Biochemist: The target is a chemoreceptor zinc-binding domain-containing protein from Betaproteobacteria, and the binder is a small designed protein of 92 residues.
Target sequence: MAFGLLARFFGVGASPKKEMVSHIAKIVNTVDIDMAIASHENWKYRLQAFLDGRSTEKFVAEEICFDDRCDLGKWIHGAGKAKLGNFPGFTALQGHHKMFHYAASNVVALAQAGKTEEANKMLDVQFTQQSAEVVRDLRMLKALAEEAADE
Starting binder: MSSRYVEALQRALRELEEIVASGGSLSRAARQEIDYLRREAERAARSPPDPQHRIFYVFAAHELEQIADDTDDPRLRELARGMAEQLRRDLR

The two are predicted to dock like this:
């Protein structure tokens, strides 16, 4: 049950000590994982509404591109990187989250340039793929934190 | 944004990779960021100008500042920050 999570986060063949897993869980608990999941899942609805002309939000594509301004991004580039930055599972989260913001920015940029078909494809393909990866990575972190708390 | 500019960025990214490979001080995440930037610069060099080119340059400048902020290697910091400033100037 826990072996897949350990391999995904620590790397194939890793056998971390119980104390290390508990320490990592404490670091993971410095960010609200449930809120991060909900916030990043909500982006698809916000972008879809924007493409459908149902949104009053004023999106600036260049601002969306910045992966270090949301609460998750601040954690990734702060406490997360400082403590977890060498683990494969953290590196994967960082990369997926960065590409999430990049894809979201391109959806907006394409739409604002009148390239509606390309914007819809970016949302449905590239953005959706990165969003699923971010949510999967966050669920892995949540599971690690829950496992340590189950003592 | 000219293809010559993209080619200059590709050259600078290769130099960054060489510094990282020789020094070994940069994190795995930052190495992945440099590798990603190189691949996207190659794609951009082969594409006609489009709205995604502007977003790529904004993205690349931001990534380079993150690399500069994260590294303790002054060669990498100076190179990455200089590249980011050049990209921002050209976006203006």
């Amino acid at each position: 049950m826990a072996f897949g999570l350990l391999a995904r986060f620590f790397g194939v063949g890793a056998s971390p000590k119980k104390e290390m897993v508990s320490h990592i869980a404490k670091i993971v608990n410095t960010v609200d994982i449930d809120m991060a999941i909900a916030s990043h899942e909500n982006w698809k609805y916000r972008l879809q509404a924007f493409l459908d002309g149902r949104s009053t939000e004023k999106f600036v594509a260049e601002e969306i591109c910045f992966d270090d301004r949301c609460d998750l991004g601040k954690w990734i580039h702060g406490a997360g990187k400082a403590k977890l930055g060498n683990f494969p599972g953290f590196t994967a989260l960082q990369g997926h989250h960065k590409m999430f913001h990049y894809a979201a920015s391109n959806v907006v940029a394409l739409a604002q340039a009148g390239k509606t078909e390309e914007a819809n494809k970016m949302l449905d393909v590239q953005f959706t793929q990165q969003s699923a990866e971010v949510v999967r990575d966050l669920r892995m972190l949540k599971a690690l934190a829950e496992e340590a708390a189950d003592e | 944004m000219s293809s010559r500019y993209v080619e200059a960025l590709q050259r600078a990214l290769r130099e960054l990779e060489e510094i990282v490979a020789s020094g070994g001080s940069l994190s795995r995440a930052a190495r992945q960021e440099i590798d990603y930037l190189r691949r996207e610069a190659e794609r951009a060099a082969r594409s006609p100008p489009d709205p995604q080119h502007r977003i790529f340059y904004v993205f690349a400048a931001h990534e380079l500042e993150q690399i500069a902020d994260d590294t303790d290697d002054p060669r990498l910091r100076e190179l990455a920050r200089g590249m980011a400033e050049q990209l921002r100037r050209d976006l203006r």
Every structure and outcome we discuss is computed, and none has been tested in the laboratory. The first trial is R28Y, on the binder's helix 2. Does the R28->Y variant still hold onto the target as well as before?

Structural biologist: Yes, just as well, by prediction. R28 lies against the target's T91, and Y28 does the same. Binder Y36 also picks up a contact with the target's G95. Trading a long charged chain for an aromatic ring leaves this edge much as it was, so the starting design remains the baseline.

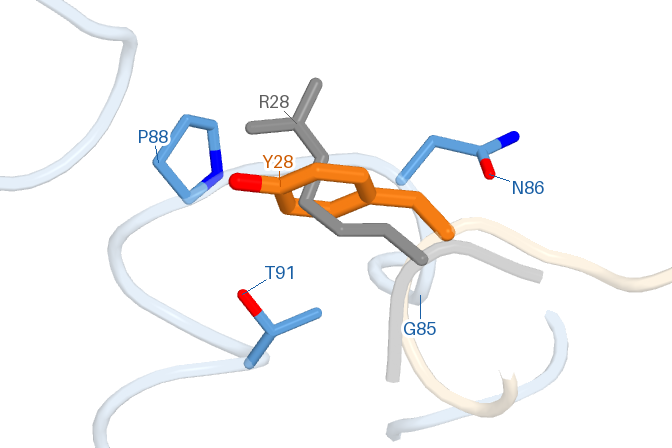
The R28->Y swap near target residues G85, N86, P88 and T91, with the old side chain in gray, the new one in orange and the target in blue. Here and below, any dashes link polar atoms that lie close in one sampled model; the discussion ignores those that don't recur across predictions.

Biochemist: Next is Q52->L, at the start of helix 3. I would be grateful to learn whether this variant is expected to keep, gain or lose binding to the target.

Structural biologist: Likely to gain binding. Q52 already sits against the target's N106 and L110, and L52 touches the same pair. A plausible reason is that a greasy side chain suits L110 better than a polar amide does. The gain comes even though binder P51 loses its contact with the target's A109, and F59 its contact with C65. L52 joins the baseline.

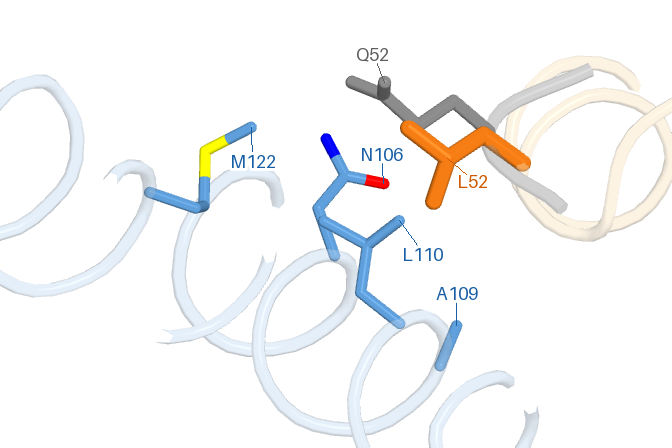
The Q52->L swap near target residues N106, A109, L110 and M122.

Biochemist: The third trial is L52->M/Q66->K/D70->K, all on helix 3. Is this variant worse at binding the target than the running best?

Structural biologist: Yes, it is predicted to be much worse. M52 keeps N106 and L110 and adds the target's M122. Q66 had hydrogen bonds to the target's D67, H77 and K98; K66 forms a salt bridge with D67 but brings its positive charge close to K98. D70 had a salt bridge with the target's K81, and K70 puts like charge there instead. That repulsion is a likely contributor, though the swaps were not separated. The baseline stays.

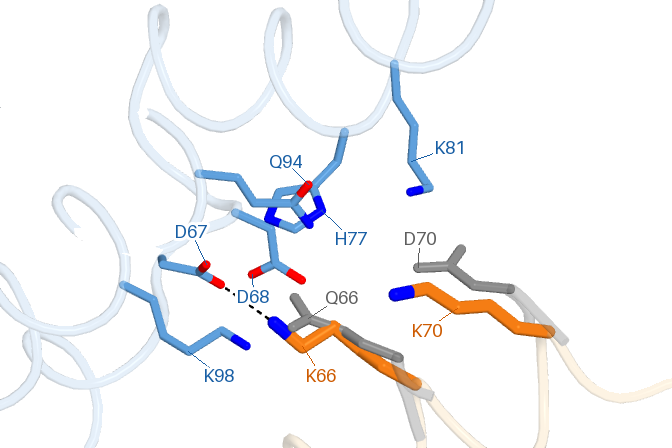
The Q66->K and D70->K swaps near target residues D67, D68, H77, K81, Q94 and K98.

Biochemist: Now L52->E/F59->R on helix 3, with L87->V on helix 4. Any binding penalty from these three?

Structural biologist: Yes, a large predicted penalty. E52 has no steady contact, where L52 had N106 and L110. F59 lay against the target's K98 and Y102; R59 keeps Y102, touches C65 and hydrogen-bonds to N106, but loses K98. Position 87 touches nothing before or after. A charged carboxylate is probably a poor replacement for leucine beside L110, though R59 may share the blame. None of the three is kept.

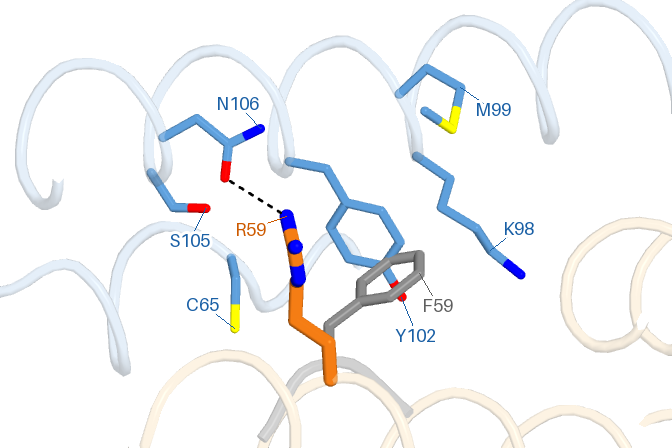
The F59->R swap near target residues C65, K98, M99, Y102, S105 and N106.

Biochemist: Another helix 3 set: L52->Q/H53->N/E63->D. Would this variant be a stronger or a weaker candidate for binding the target?

Structural biologist: Weaker, it seems, and by a wide predicted margin. The binder settles in a different pose. The backbone at Q52 hydrogen-bonds to the target's K18, and N53, where H53 had no steady contact, reaches K18 and the backbone of P16. E63 had a salt bridge with the target's K98; D63 instead meets G4 and the backbone of L5. Q52 alone only takes us back to the starting design, so the other two swaps probably matter, but the contacts don't say which. The baseline is unchanged.

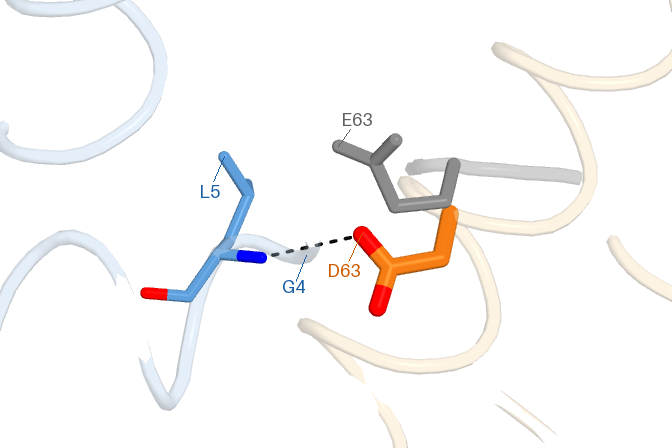
The E63->D swap near target residues G4 and L5, with the old binder laid onto the new pose.

Biochemist: The next trial is Y36->S on helix 2 with H62->F/E63->K on helix 3. Does the variant still hold onto the target as well as before?

Structural biologist: No, it is predicted to hold on far less well, and again the pose moves. Y36 covered the target's M99 and Y102, while S36 touches nothing steadily. H62 sat on F66 and hydrogen-bonded to D68; F62 lands on A109, L110 and A113. K63 grazes E62, where E63 had paired with K98. Reversing the charge opposite K98 may help dislodge the old pose, but the three swaps can't be told apart. All are dropped.

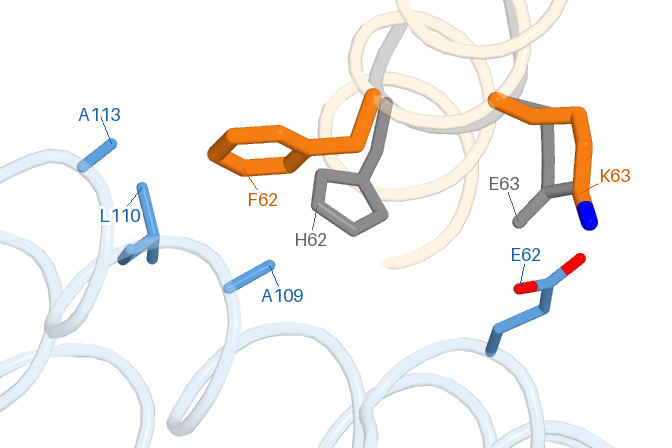
The H62->F and E63->K swaps near target residues E62, A109, L110 and A113, with the old binder laid onto the new pose.

Biochemist: Then R54->Q/V58->I/D70->S, spread along helix 3. Is this variant expected to keep, gain or lose binding to the target?

Structural biologist: Likely to lose binding, by a plain margin. R54 has a salt bridge with the target's E62, which Q54 only brushes. D70 has one with K81, and S70 retains just a faint touch. I58 keeps V58's contacts with E62 and F66. Losing two charge pairs at once is a reasonable explanation, but not a proven one. The baseline holds.

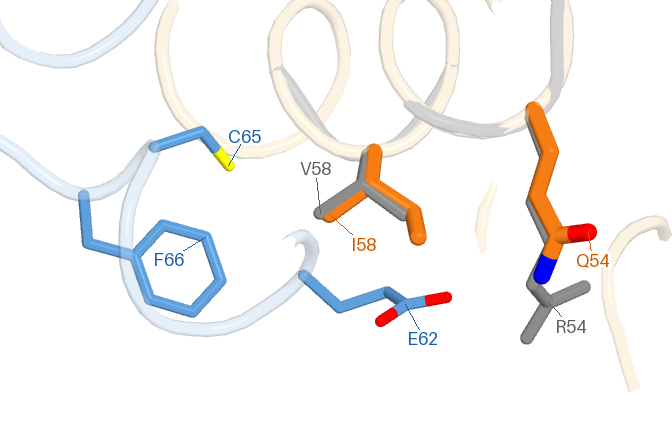
The V58->I and R54->Q swaps near target residues E62, C65 and F66.

Biochemist: Trial eight combines E33->I on helix 2 with F59->L/E63->D on helix 3. Is the variant worse at binding the target than the running best?

Structural biologist: Yes, much worse in the prediction. E33 has a salt bridge with the target's K98, and I33 has no steady contact. L59 keeps Y102 and gains C65 but leaves K98. D63 still pairs with K98. Binder Q66 also loses D67 and H77. Weaker cover around K98 may be part of the cause, since isoleucine has no charge to offer it. The swaps are not adopted.

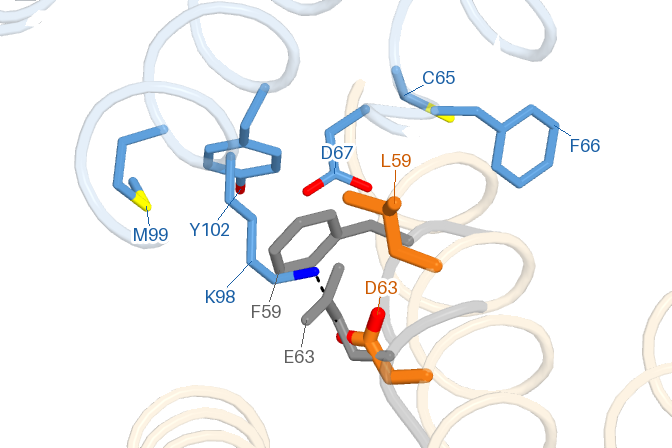
The F59->L and E63->D swaps near target residues C65, F66, D67, K98, M99 and Y102.

Biochemist: Here is a single swap at that helix 2 position, E33->Q. Any binding penalty?

Structural biologist: None, and no bonus either, by prediction. Q33 gives up the salt bridge but still lies along the target's K98. The charge at 33 therefore seems dispensable while the contact remains, perhaps because E63 also pairs with K98. E33 stays in the baseline.

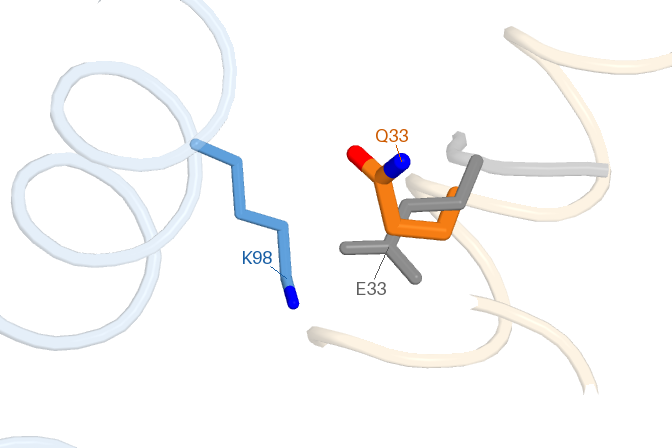
The E33->Q swap near target residue K98.

Biochemist: Now E33->K on helix 2 with L52->F/I55->Q on helix 3. Would this be a stronger or a weaker candidate for binding the target?

Structural biologist: Weaker, it seems, by a large predicted margin. The model doesn't settle on a reliable placement, so the new contacts can't be read. In the baseline, E33 pairs with the target's K98, L52 covers N106 and L110, and I55 nestles among A61, E62, Y102 and A109. K33 would set positive charge against K98, and Q55 would put a polar group among mostly nonpolar neighbors. Either could contribute. The baseline remains.

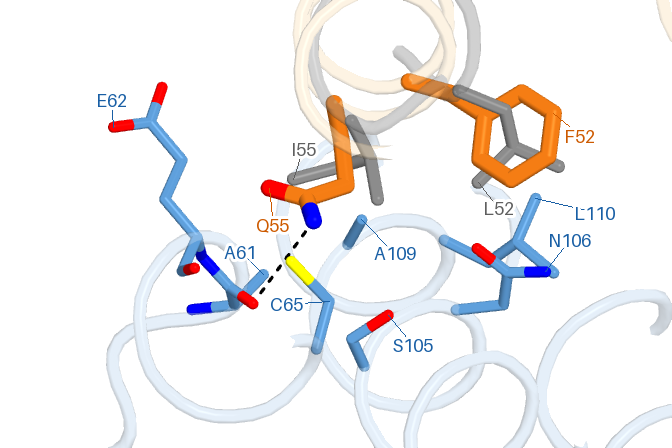
The I55->Q and L52->F swaps near target residues A61, E62, C65, S105, N106, A109 and L110.

Biochemist: Next, F56->N/F59->L/E63->F, all on helix 3. Does this variant still hold onto the target as well as before?

Structural biologist: No, it is expected to hold on much less well, and once more no trustworthy pose emerges. F56 has only a glancing contact with the target's Y102. F59 covers K98 and Y102, and E63 pairs with K98. F63 can't supply the negative charge that K98 meets in the baseline, which is one possible reason. Nothing carries over.

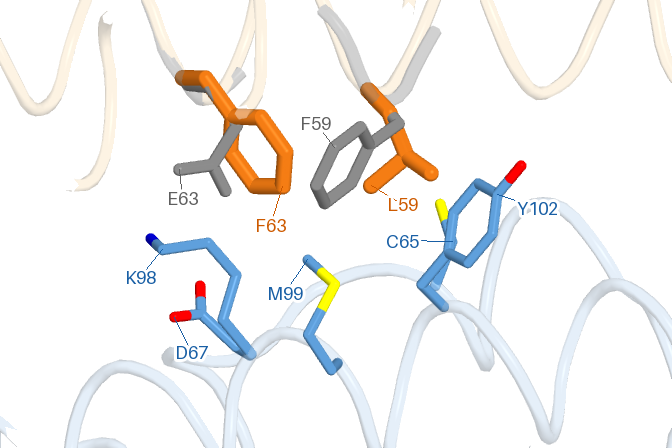
The F59->L and E63->F swaps near target residues C65, D67, K98, M99 and Y102.

Biochemist: Another helix 3 trio is F56->A/V58->T/F59->Q. Is it expected to keep, gain or lose binding to the target?

Structural biologist: Likely to lose binding, and heavily. A56 brushes Y102 much as F56 did. T58 keeps the target's E62 and F66 and adds C65. Q59 touches C65 and Y102, and its side chain hydrogen-bonds to the backbone of K98. Yet on helix 2, E33 loses K98 and Y36 loses M99 and Y102. Replacing a large aromatic ring at 59 with a smaller polar chain may loosen that side. The baseline is kept.

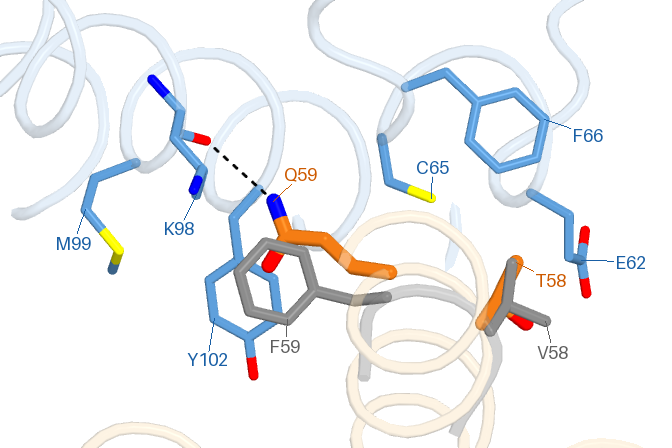
The F59->Q and V58->T swaps near target residues E62, C65, F66, K98, M99 and Y102.

Biochemist: This trial is R28->E/Y36->F on helix 2 with D50->G in the loop before helix 3. Is the variant worse at binding the target than the running best?

Structural biologist: No, it is predicted to be better. F36 keeps Y36's contacts with the target's M99 and Y102. E28 just grazes T91, and position 50 touches nothing either way. Binder E40 gains a hydrogen bond to Y102, while F59 loses K98, Q66 loses H77 and D70 loses its packing on K81. F36 may suit M99 because it drops a polar hydroxyl, but the gain can't be assigned to one swap. All three enter the baseline.

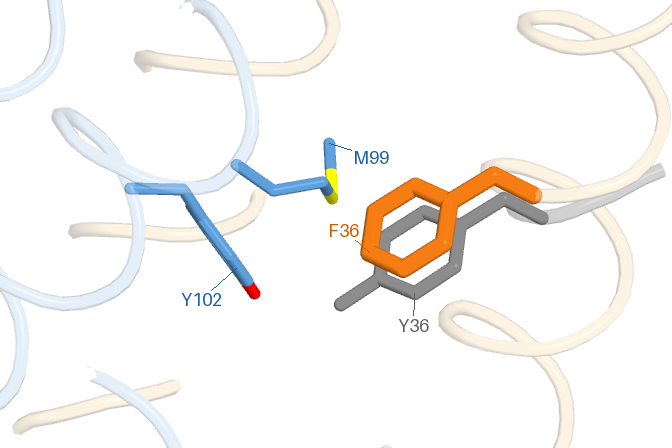
The Y36->F swap near target residues M99 and Y102.

Biochemist: On that new baseline comes E33->N on helix 2 with R54->E/I55->V on helix 3. Any binding penalty?

Structural biologist: None, and no bonus either, in the prediction. N33 still lies on the target's K98. E54 loses R54's salt bridge with E62, as expected for two negative charges. V55, a smaller side chain, touches its surroundings only lightly. Binder F56 gains Y102 and F59 regains K98, which may offset those losses. The baseline stands.

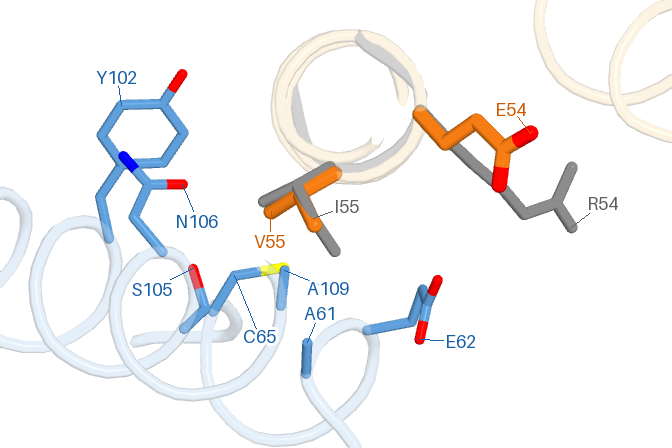
The I55->V and R54->E swaps near target residues A61, E62, C65, Y102, S105, N106 and A109.

Biochemist: Then E42->D/A44->F/R46->A, toward the end of helix 2. Would this be a stronger or a weaker candidate for binding the target?

Structural biologist: Stronger, it seems, by a plain predicted margin. None of the three original residues has a steady target contact. F44 now grazes the target's Y102, while D42 and A46 remain clear of the target. Binder F59 also regains K98. Those small changes don't fully explain the gain, and no single swap can be credited. All three are carried forward.

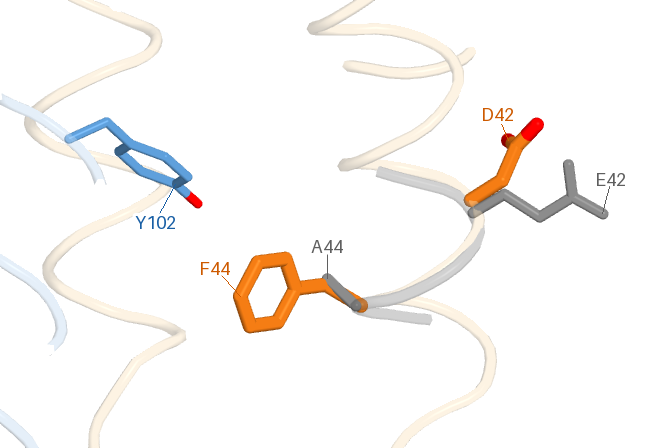
The A44->F and E42->D swaps near target residue Y102.

Biochemist: Next is F36->T on helix 2, V58->I on helix 3 and R89->A on helix 4. Does the variant still hold onto the target as well as before?

Structural biologist: Yes, just as well, by prediction. T36 keeps the target's M99 but loses Y102. I58 repeats V58's contacts with E62 and F66, as expected for two similar greasy chains. Position 89 touches nothing, and F59 loses C65. With no gain, the baseline is unchanged.

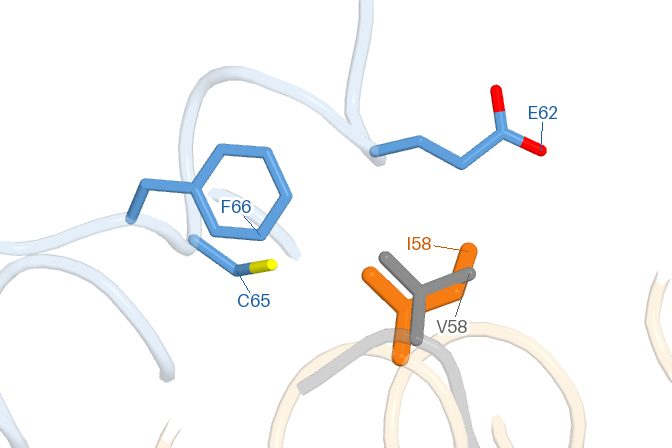
The V58->I swap near target residues E62, C65 and F66.

Biochemist: Which design finishes as the best?

Structural biologist: The one carrying Q52->L, then R28->E/Y36->F/D50->G, then E42->D/A44->F/R46->A. It is predicted to bind far better than the start.
Best design: MSSRYVEALQRALRELEEIVASGGSLSEAARQEIDFLRREADRFAASPPGPLHRIFYVFAAHELEQIADDTDDPRLRELARGMAEQLRRDLR

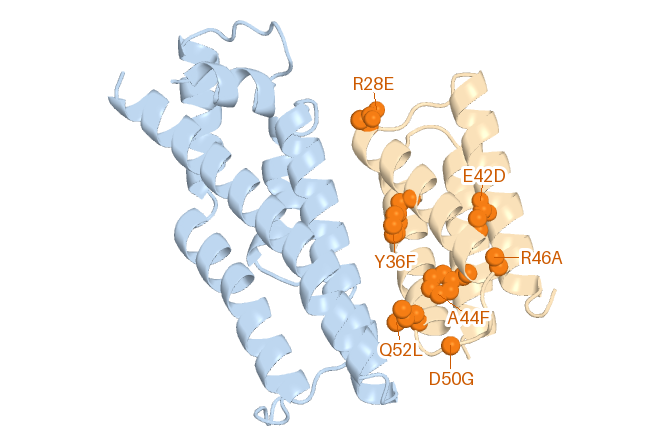
The whole final complex, with the target in pale blue, the binder in pale orange and the side chains that differ from the start as orange spheres.

Biochemist: What does this target want from a binder?

Structural biologist: The predictions favor a greasy helix 3 face with charges placed to match. At 52, leucine beats glutamine against the target's N106 and L110, and glutamate appears only in a heavy loss. At 55, isoleucine fills the pocket around A61, E62 and A109; valine is tolerated in company. At 58, valine or isoleucine serves. Phenylalanine at 59 covers C65, K98 and Y102, and every set replacing it loses badly, though it was never tested alone.

For charge, keep glutamate at 63 facing K98; its replacements also appear only in heavy losses, always with other swaps. H62 and Q66 offer polar contacts to D68 and its neighbors. R54 pairs with E62, but that bond looks helpful rather than essential. On helix 2, position 33 needs contact with K98 more than charge, and position 36 favors phenylalanine, with threonine tolerated.

Avoid adding positive charge opposite K98 or K81, and be wary of polar groups at 55. Those warnings come from combined swaps, so single-swap tests would be the way to firm them up.